# A nanobody against a bacterial translation elongation factor-like protein

The nanobody covers a patch of β-strands and adjoining loops on its target, a bacterial translation elongation factor-like protein. This surface mixes hydrophobic side chains, including a phenylalanine, an isoleucine and a valine, with charged and polar ones. The complexes described here are predicted structures, and every effect on binding is computed from them rather than measured.

Target sequence: MMETKIGVIDDFFAKINVVAIKLEGDISVGDTIHIKGHTTDITLAVDSMQVEHQSVQSAKKGDSIGIKINERARKDDIVYKVT

Starting nanobody: QVQLVESGGGLVQAGGSLRLSCAASGSTSGIRFIGWYRQAPGKQRELVAAITSVGFITYGDFVKGRFTISRGNAKNTVYLQMNSLSVEDTAVYYCAANVLLSPRTAELYWGQGTQVTVSS

Co-folded model of the target and the binder:
């Protein structure tokens, strides 16, 4: 099992369960991601994601994406893609 | 401080539609997200839909594609289009805005609420 850093948590909207990720690598719907930080250890499948109000099937380095998440993440937590 | 004014509630038959509006005014520059919550008698308030300042939209799980949040041409107005309403959707619907008070603190501000009543 291999993990590649693909981004960083930019913000977490706890009241609506949304995480914003600034991408440093590519991601697609269906990928598994691992979010890790001091208090964070979350693994989830990307069921959907958004760029600028629109659902997308993939996103690339430089994009900012939003994903629904049911657990707390914190700004600057690292996002890995699990392969 | 932000003021939120809802409109568009009322009585509708099951299967029908309503469109709610929320106008935000005052100090709106710190809004992190704006959207809708609802509260039925004897229940806790629950998220219906929200739009974030970075453009992400989310819905409560019970919505299941029936409702759509959008914003007006001016960013300070949001709408909730509610289709396929059932009696289970009867509630007071509140506009809510999450507003930064400091770099680490945000508060949730509420409108007065608008009653939606779905009859069978």
């Amino acid at each position: 099992m291999m993990e590649t850093k693909i981004g960083v948590i930019d913000d977490f909207f706890a009241k609506i369960n949304v995480v914003a990720i600034k991408l440093e690598g590519d991601i697609s719907v269906g990928d598994t991601i691992h979010i890790k930080g001091h208090t964070t250890d979350i693994t989830l499948a990307v069921d959907s994601m958004q760029v600028e109000h629109q659902s997308v099937q993939s996103a690339k380095k430089g994009d900012s994406i939003g994903i629904k998440i049911n657990e707390r993440a914190r700004k600057d937590d690292i996002v890995y893609k699990v392969t | 401080q932000v003021q939120l004014v809802e409109s568009g509630g009322g009585l509708v038959q099951a299967g029908g539609s309503l469109r709610l509006s929320c106008a935000a005014s005052g100090s709106t520059s710190g809004i992190r997200f704006i959207g809708w919550y609802r509260q039925a008698p004897g229940k806790q308030r629950e998220l219906v839909a929200a739009i974030t300042s970075v453009g992400f939209i989310t819905y409560g799980d019970f919505v299941k594609g029936r409702f759509t949040i959008s914003r007006g041409n001016a960013k300070n107005t949001v709408y909730l289009q509610m289709n396929s309403l059932s009696v289970e959707d009867t509630a007071v619907y509140y506009c809510a805005a999450n507003v930064l008070l400091s770099p680490r603190t945000a508060e949730l501000y509420w409108g007065q609420g608008t009653q939606v009543t779905v009859s069978s």

In the starting model, the binder's CDR1 meets the target between Asp11 and Ile16. CDR2 spreads across target Phe13, Ile16, Val18, Gln50, His53 and Gly66, and the binder's framework residue Leu47 also touches target Ile16. Each mutant is made from the best design so far and compared with it. All edits are in the binder.

## The charged edge and the surface around target Phe13 and Ile16

Leu100Arg, in CDR3, scores about level with the starting design. The leucine has no steady partner, whereas the arginine forms a salt bridge with target Asp11. That aspartate already pairs with binder Arg32 in the starting model, so another positive charge may have little to add. The edit is not kept.

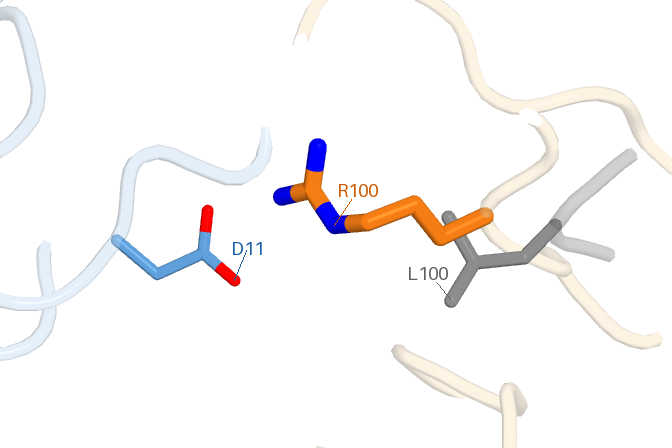
Leu100Arg beside target Asp11, with the old side chain in gray, the new one in orange and the target in blue. Only one of the repeated predictions is pictured each time, with dashes for its possible hydrogen bonds; the discussion ignores those that don't recur across predictions.

Phe33Leu, in CDR1, underperforms the starting design in silico. The phenylalanine lies against target Lys15 and Ile16, and with leucine the complex cannot be modelled reliably. Leucine is hydrophobic too, so the ring's size or flat face may be what matters.

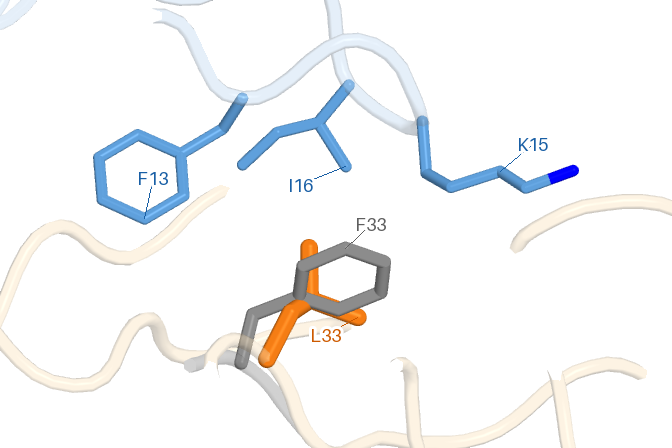
Phe33Leu with target Phe13, Lys15 and Ile16.

Thr58Phe, in CDR2, brings a predicted loss. The threonine rests against target Ile16 and Val18, while the mutant has no dependable placement. Those neighbours might seem to invite a hydrophobic ring, but there may be too little room for one.

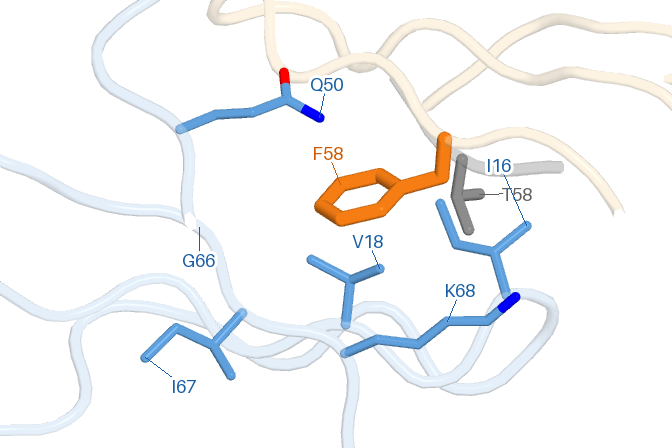
Thr58Phe among target residues including Ile16, Val18, Gln50 and Lys68.

Arg32Met + Tyr59Trp scores below the starting design. In CDR1, Arg32 makes a salt bridge to target Asp11, hydrogen-bonds to the backbone of target Phe12 and leans on target Phe13. In CDR2, Tyr59 only grazes target Lys68. The mutant's contacts are uncertain. Methionine cannot replace arginine's charge, which is a plausible cause, but the effects of the two edits cannot be separated.

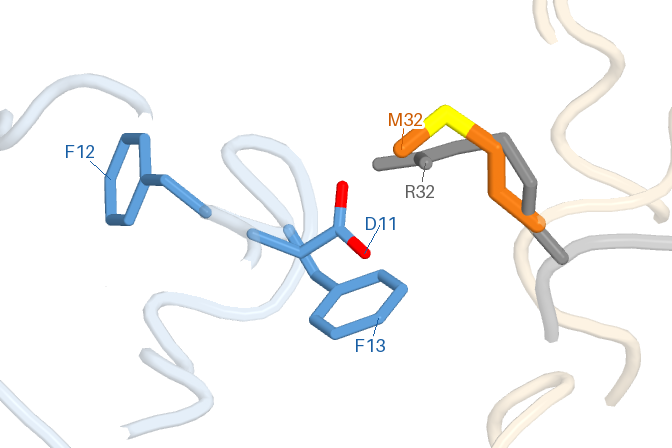
Arg32Met with target Asp11, Phe12 and Phe13.

With Thr52Asn, in CDR2, predicted affinity is far lower. The threonine touches target Phe13, and the asparagine mutant finds no convincing position on the target. The two residues are similar in size, which suggests that threonine's branched shape and methyl group suit this spot better than a polar amide does.

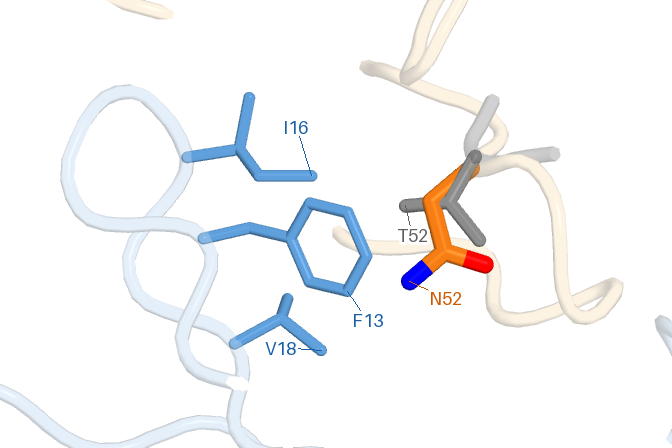
Thr52Asn near target Phe13, Ile16 and Val18.

Thr58Tyr underperforms in silico. Threonine's fit against target Ile16 and Val18 again gives way to a complex too uncertain to read. Tyrosine retains a hydroxyl yet loses ground as phenylalanine does, pointing to aromatic bulk as the likely shared problem.

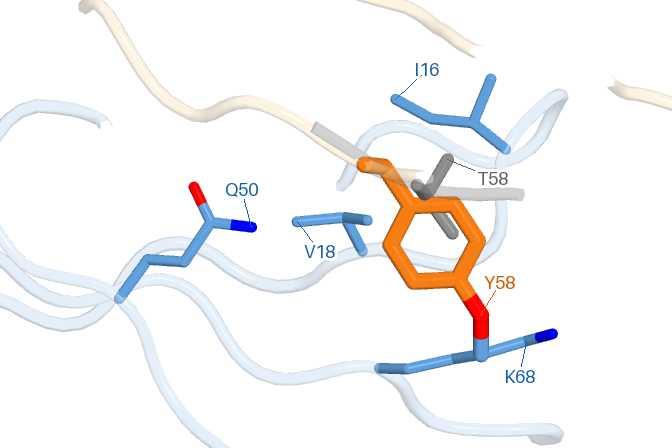
Thr58Tyr with target Ile16, Val18, Gln50 and Lys68.

## Polar contacts at target Asp11, Gln50, His53 and Lys68

Arg32Leu + Ile51Ser gives a predicted loss against the starting design. The edits remove the charge that pairs with target Asp11 and shorten a CDR2 side chain that touches target His53. No trustworthy arrangement emerges for the mutant. The result fits a need for positive charge at binder position 32, although the serine could also be responsible.

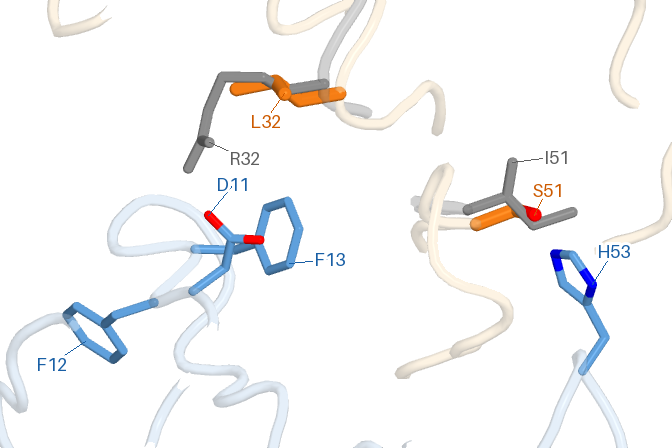
Arg32Leu + Ile51Ser with target Asp11, Phe12, Phe13 and His53.

Tyr59Phe leaves predicted affinity essentially unchanged. The tyrosine makes only glancing contact with target Lys68, and the phenylalanine hydrogen-bonds to that lysine through its own backbone. The hydroxyl appears dispensable, but the starting design remains the best design so far.

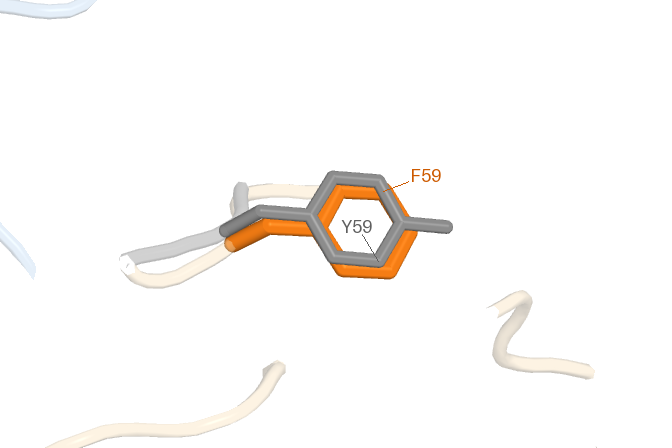
Tyr59Phe, with no target residue near enough to be drawn.

Arg32Lys + Ile57Thr outperforms the starting design in silico. Lysine preserves arginine's contacts with target Asp11, Phe12 and Phe13. In CDR2, Thr57 keeps the backbone hydrogen bond to target Gln50 and trades isoleucine's contact with target His53 for a further hydrogen bond to that glutamine. Binder Phe56 also gains contact with target Glu52. The added hydrogen bond is an attractive explanation, but neither edit is tested alone. Both are carried forward.

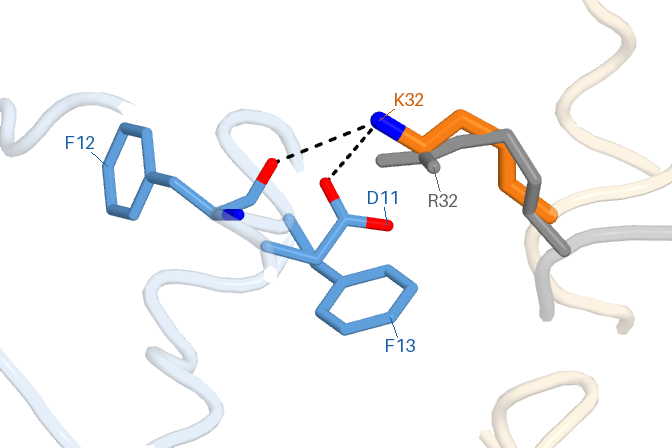
Arg32Lys beside target Asp11, Phe12 and Phe13.

## The strand face and the loop at target Lys15

Phe56Val + Thr58Ser scores below the best design so far. In that design, the Phe56 ring of CDR2 spans target Val18, Ala20, Gln50, Glu52, Ile65 and Gly66, of which valine reaches only Val18 and Gly66. Serine retains the threonine's contact with target Ile16 and its hydrogen bond to target Lys68, but loses target Val18. Both edits thin the packing over the strands, so either may contribute.

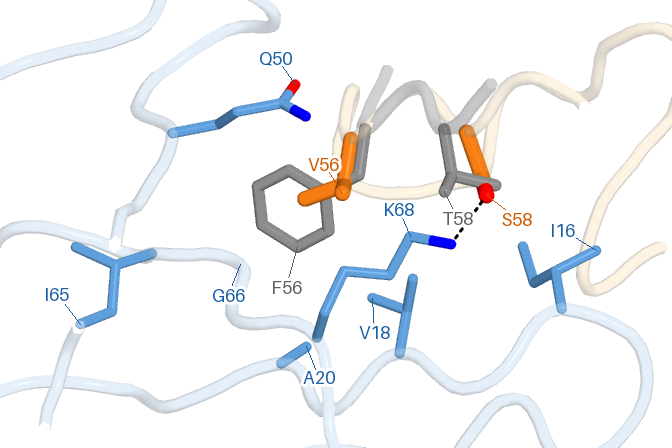
Phe56Val + Thr58Ser with target residues including Ile16, Val18, Ala20, Gly66 and Lys68.

Leu108Asp, in CDR3, lowers predicted affinity. The leucine lies alongside target Lys15, and aspartate keeps that contact while adding a salt bridge. The contacts alone do not explain the loss. One possibility is that the ion pair fails to repay the cost of drawing its charges out of water.

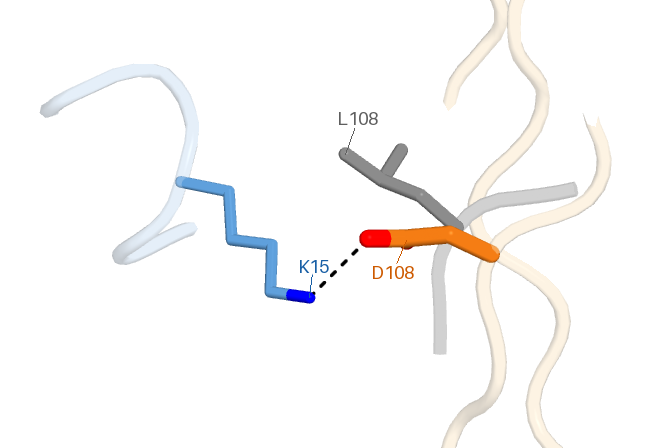
Leu108Asp next to target Lys15.

Thr52Leu produces a predicted loss. Leucine extends threonine's contact with target Phe13 to target Ile16 and Val18, while binder Ile51 and Val54 pick up target His53 and Phe13, respectively. However, binder Phe56 loses touch with target Ala20, Glu52 and Ile65. The larger side chain seems to gain its local packing by unseating that ring.

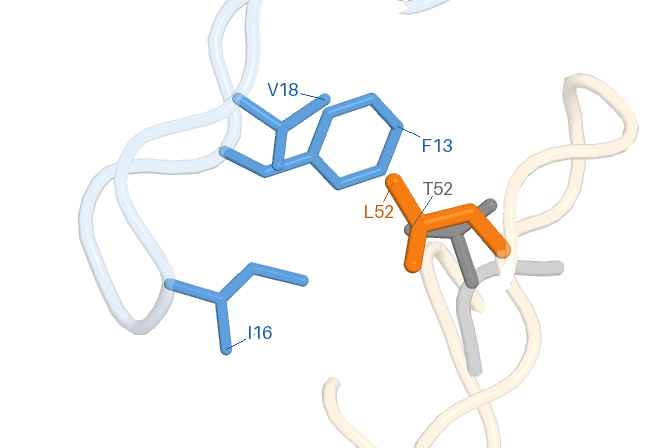
Thr52Leu with target Phe13, Ile16 and Val18.

Phe56Asn scores far below the best design so far. A small amide replaces the ring that covers target Val18, Ala20, Gly66 and their neighbours, and the binder can no longer be placed with confidence. Alanine and glycine leave a low spot on a strand surface, which probably takes a broad hydrophobic side chain to fill.

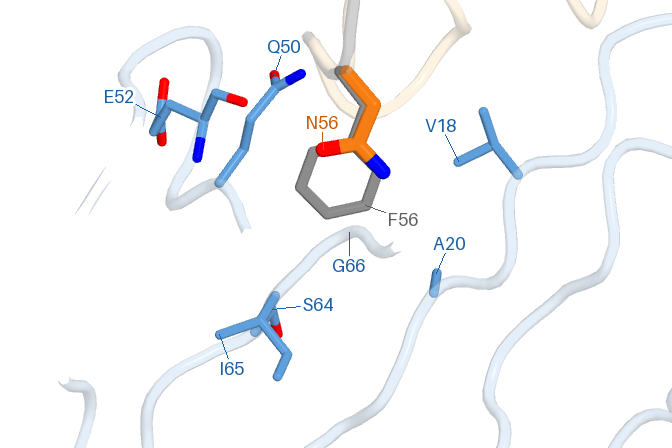
Phe56Asn laid onto the earlier design's pose, with target residues including Val18, Ala20, Ile65 and Gly66.

For Phe33Ile, the predicted loss is large. The phenylalanine contacts target Lys15 and Ile16, but the mutant's model is too doubtful to show what isoleucine does. Together with Phe33Leu, this suggests that an aliphatic side chain is a poor substitute for the ring.

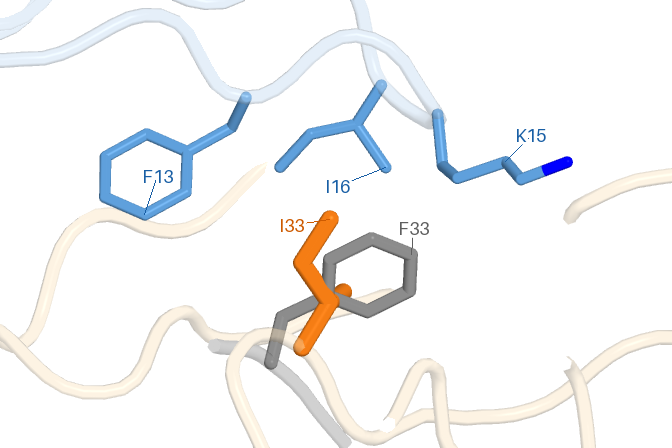
Phe33Ile near target Phe13, Lys15 and Ile16.

## CDR2 between target Phe13 and the His53 loop

Thr52Lys + Phe56Asn underperforms in silico by a wide margin. It puts a long, charged side chain where threonine meets target Phe13 and removes the ring from the strands, leaving the binding geometry unresolved. Phe56Asn alone already causes a large predicted loss, so this mutant says little about the lysine.

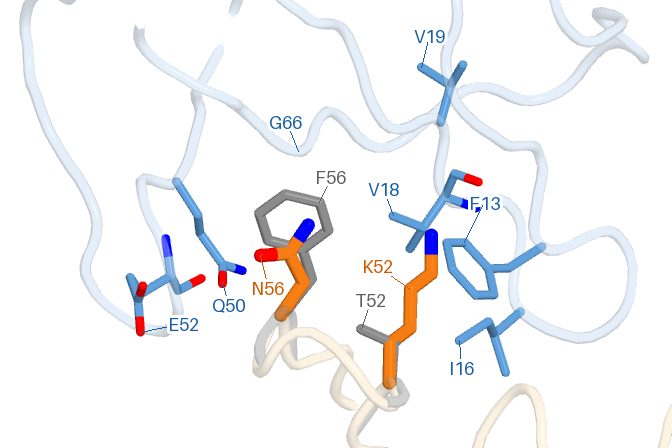
Thr52Lys + Phe56Asn laid onto the earlier design's pose, with target residues including Phe13, Val18, Gln50 and Gly66.

Predicted affinity is lower with Thr52Trp + Gly55Thr. Tryptophan keeps the contact with target Phe13, adds target Ile16 and makes a backbone hydrogen bond to target His53. Where Gly55 pairs backbone to backbone with that histidine, threonine hydrogen-bonds to the backbone of target Glu52 and His53 and touches target Ile65.

The nanobody also shifts. Its Ile51 gains target His53 and its Val54 gains target Phe13 and Val18, but its Phe33 leaves target Lys15 and Ile16, and its Leu47 leaves Ile16 as well. Losing those contacts may outweigh the new ones in CDR2, though the shift cannot be assigned to either edit.

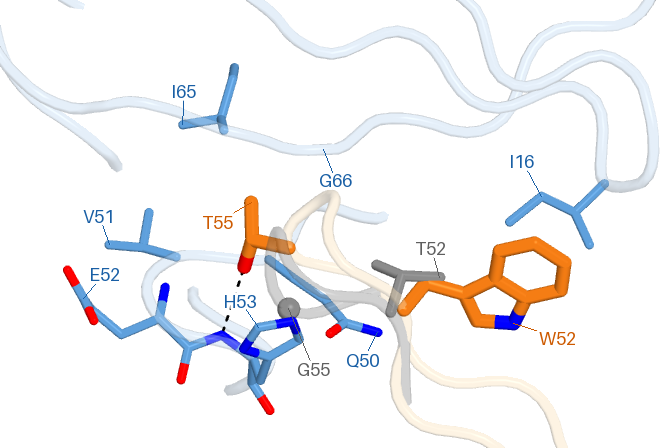
Thr52Trp + Gly55Thr with the old binder laid onto the new pose, near target residues including Ile16, Glu52, His53 and Ile65.

Gly55Asp scores above the best design so far. Aspartate makes the same main-chain hydrogen bond with target His53 that glycine does, so the contacts do not account for the gain. Replacing a flexible glycine may steady the loop, but that is conjecture. The edit is kept alongside Lys32 and Thr57.

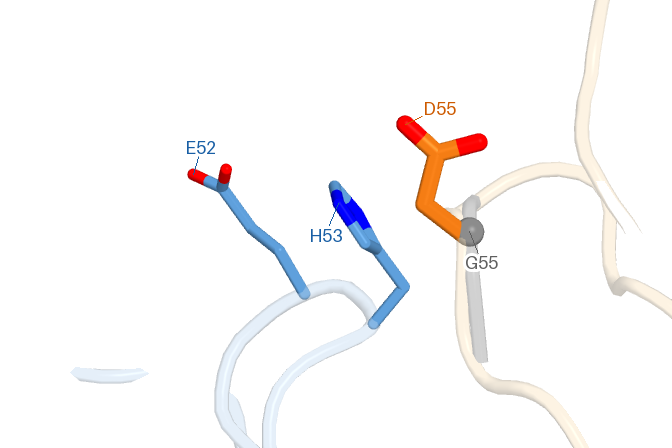
Gly55Asp beside target Glu52 and His53.

Val54Leu brings a predicted gain over the design carrying Asp55. The valine only brushes target Glu52, whereas the longer leucine settles against target Phe13. It probably buries more of that aromatic ring, which binder Lys32 and Thr52 also touch. This mutant becomes the best design so far.

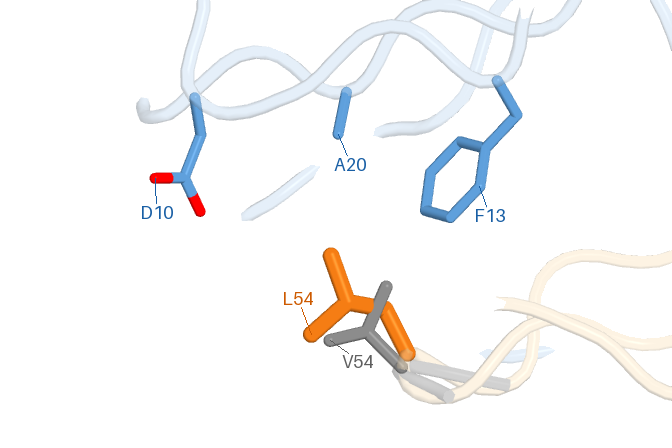
Val54Leu with target Asp10, Phe13 and Ala20.

## CDR1 against target Lys15 and Ile16

With Phe33Asn, predicted affinity is much lower, and the edit is not kept. Phenylalanine's contacts with target Lys15 and Ile16 give way to a poorly defined complex. Asparagine is smaller and polar, and like leucine and isoleucine it lacks the broad aromatic face that this loop appears to favor.

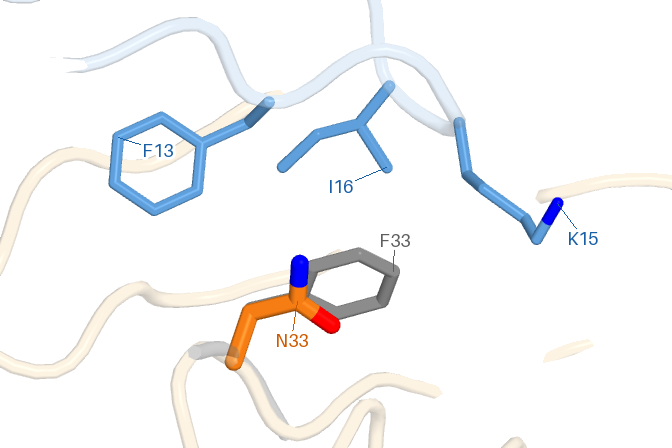
Phe33Asn laid onto the earlier design's pose, with target Phe13, Lys15 and Ile16.

## The whole interface

The best design overall is Arg32Lys + Val54Leu + Gly55Asp + Ile57Thr. It scores far above the starting design, although its interface is predicted with only moderate confidence.

Final nanobody: QVQLVESGGGLVQAGGSLRLSCAASGSTSGIKFIGWYRQAPGKQRELVAAITSLDFTTYGDFVKGRFTISRGNAKNTVYLQMNSLSVEDTAVYYCAANVLLSPRTAELYWGQGTQVTVSS

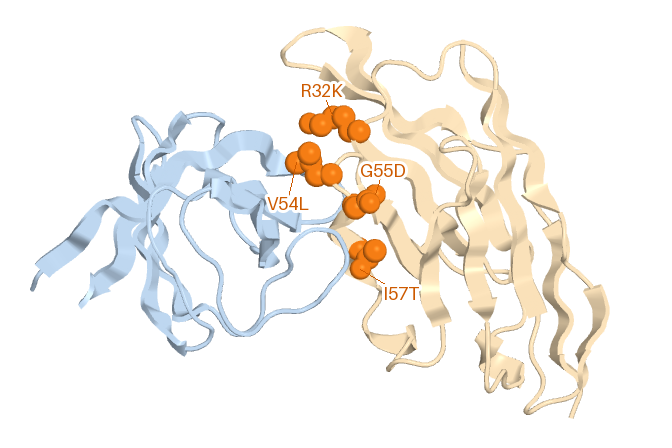
The whole final complex, with the target in pale blue, the binder in pale orange and the side chains that differ from the start as orange spheres.

The predictions favor a binder with two aromatic anchors: Phe56 over the target strands around Val18, Ala20 and Gly66, and Phe33 against target Lys15 and Ile16. Every mutant that gives either position a smaller aliphatic or polar side chain shows a predicted loss. Leucine is preferred to valine at binder position 54, where it reaches target Phe13, and to aspartate at position 108, beside target Lys15.

Around this packing, the models favor a positive side chain at binder position 32 facing target Asp11, and backbone hydrogen bonds from positions 55 and 57 to target His53 and Gln50. Aspartate suits position 55 for reasons that remain unclear, while lysine at 32 and threonine at 57 are supported only as a pair.

Binder positions 52 and 58 do best with compact threonines. The predictions argue against an amide or added bulk at 52, and against aromatic rings at 58. They also give little reason to pursue contacts for their own sake: new salt bridges from CDR3 bring no predicted gain, and extra CDR2 packing is disfavored when it comes at the expense of either aromatic anchor.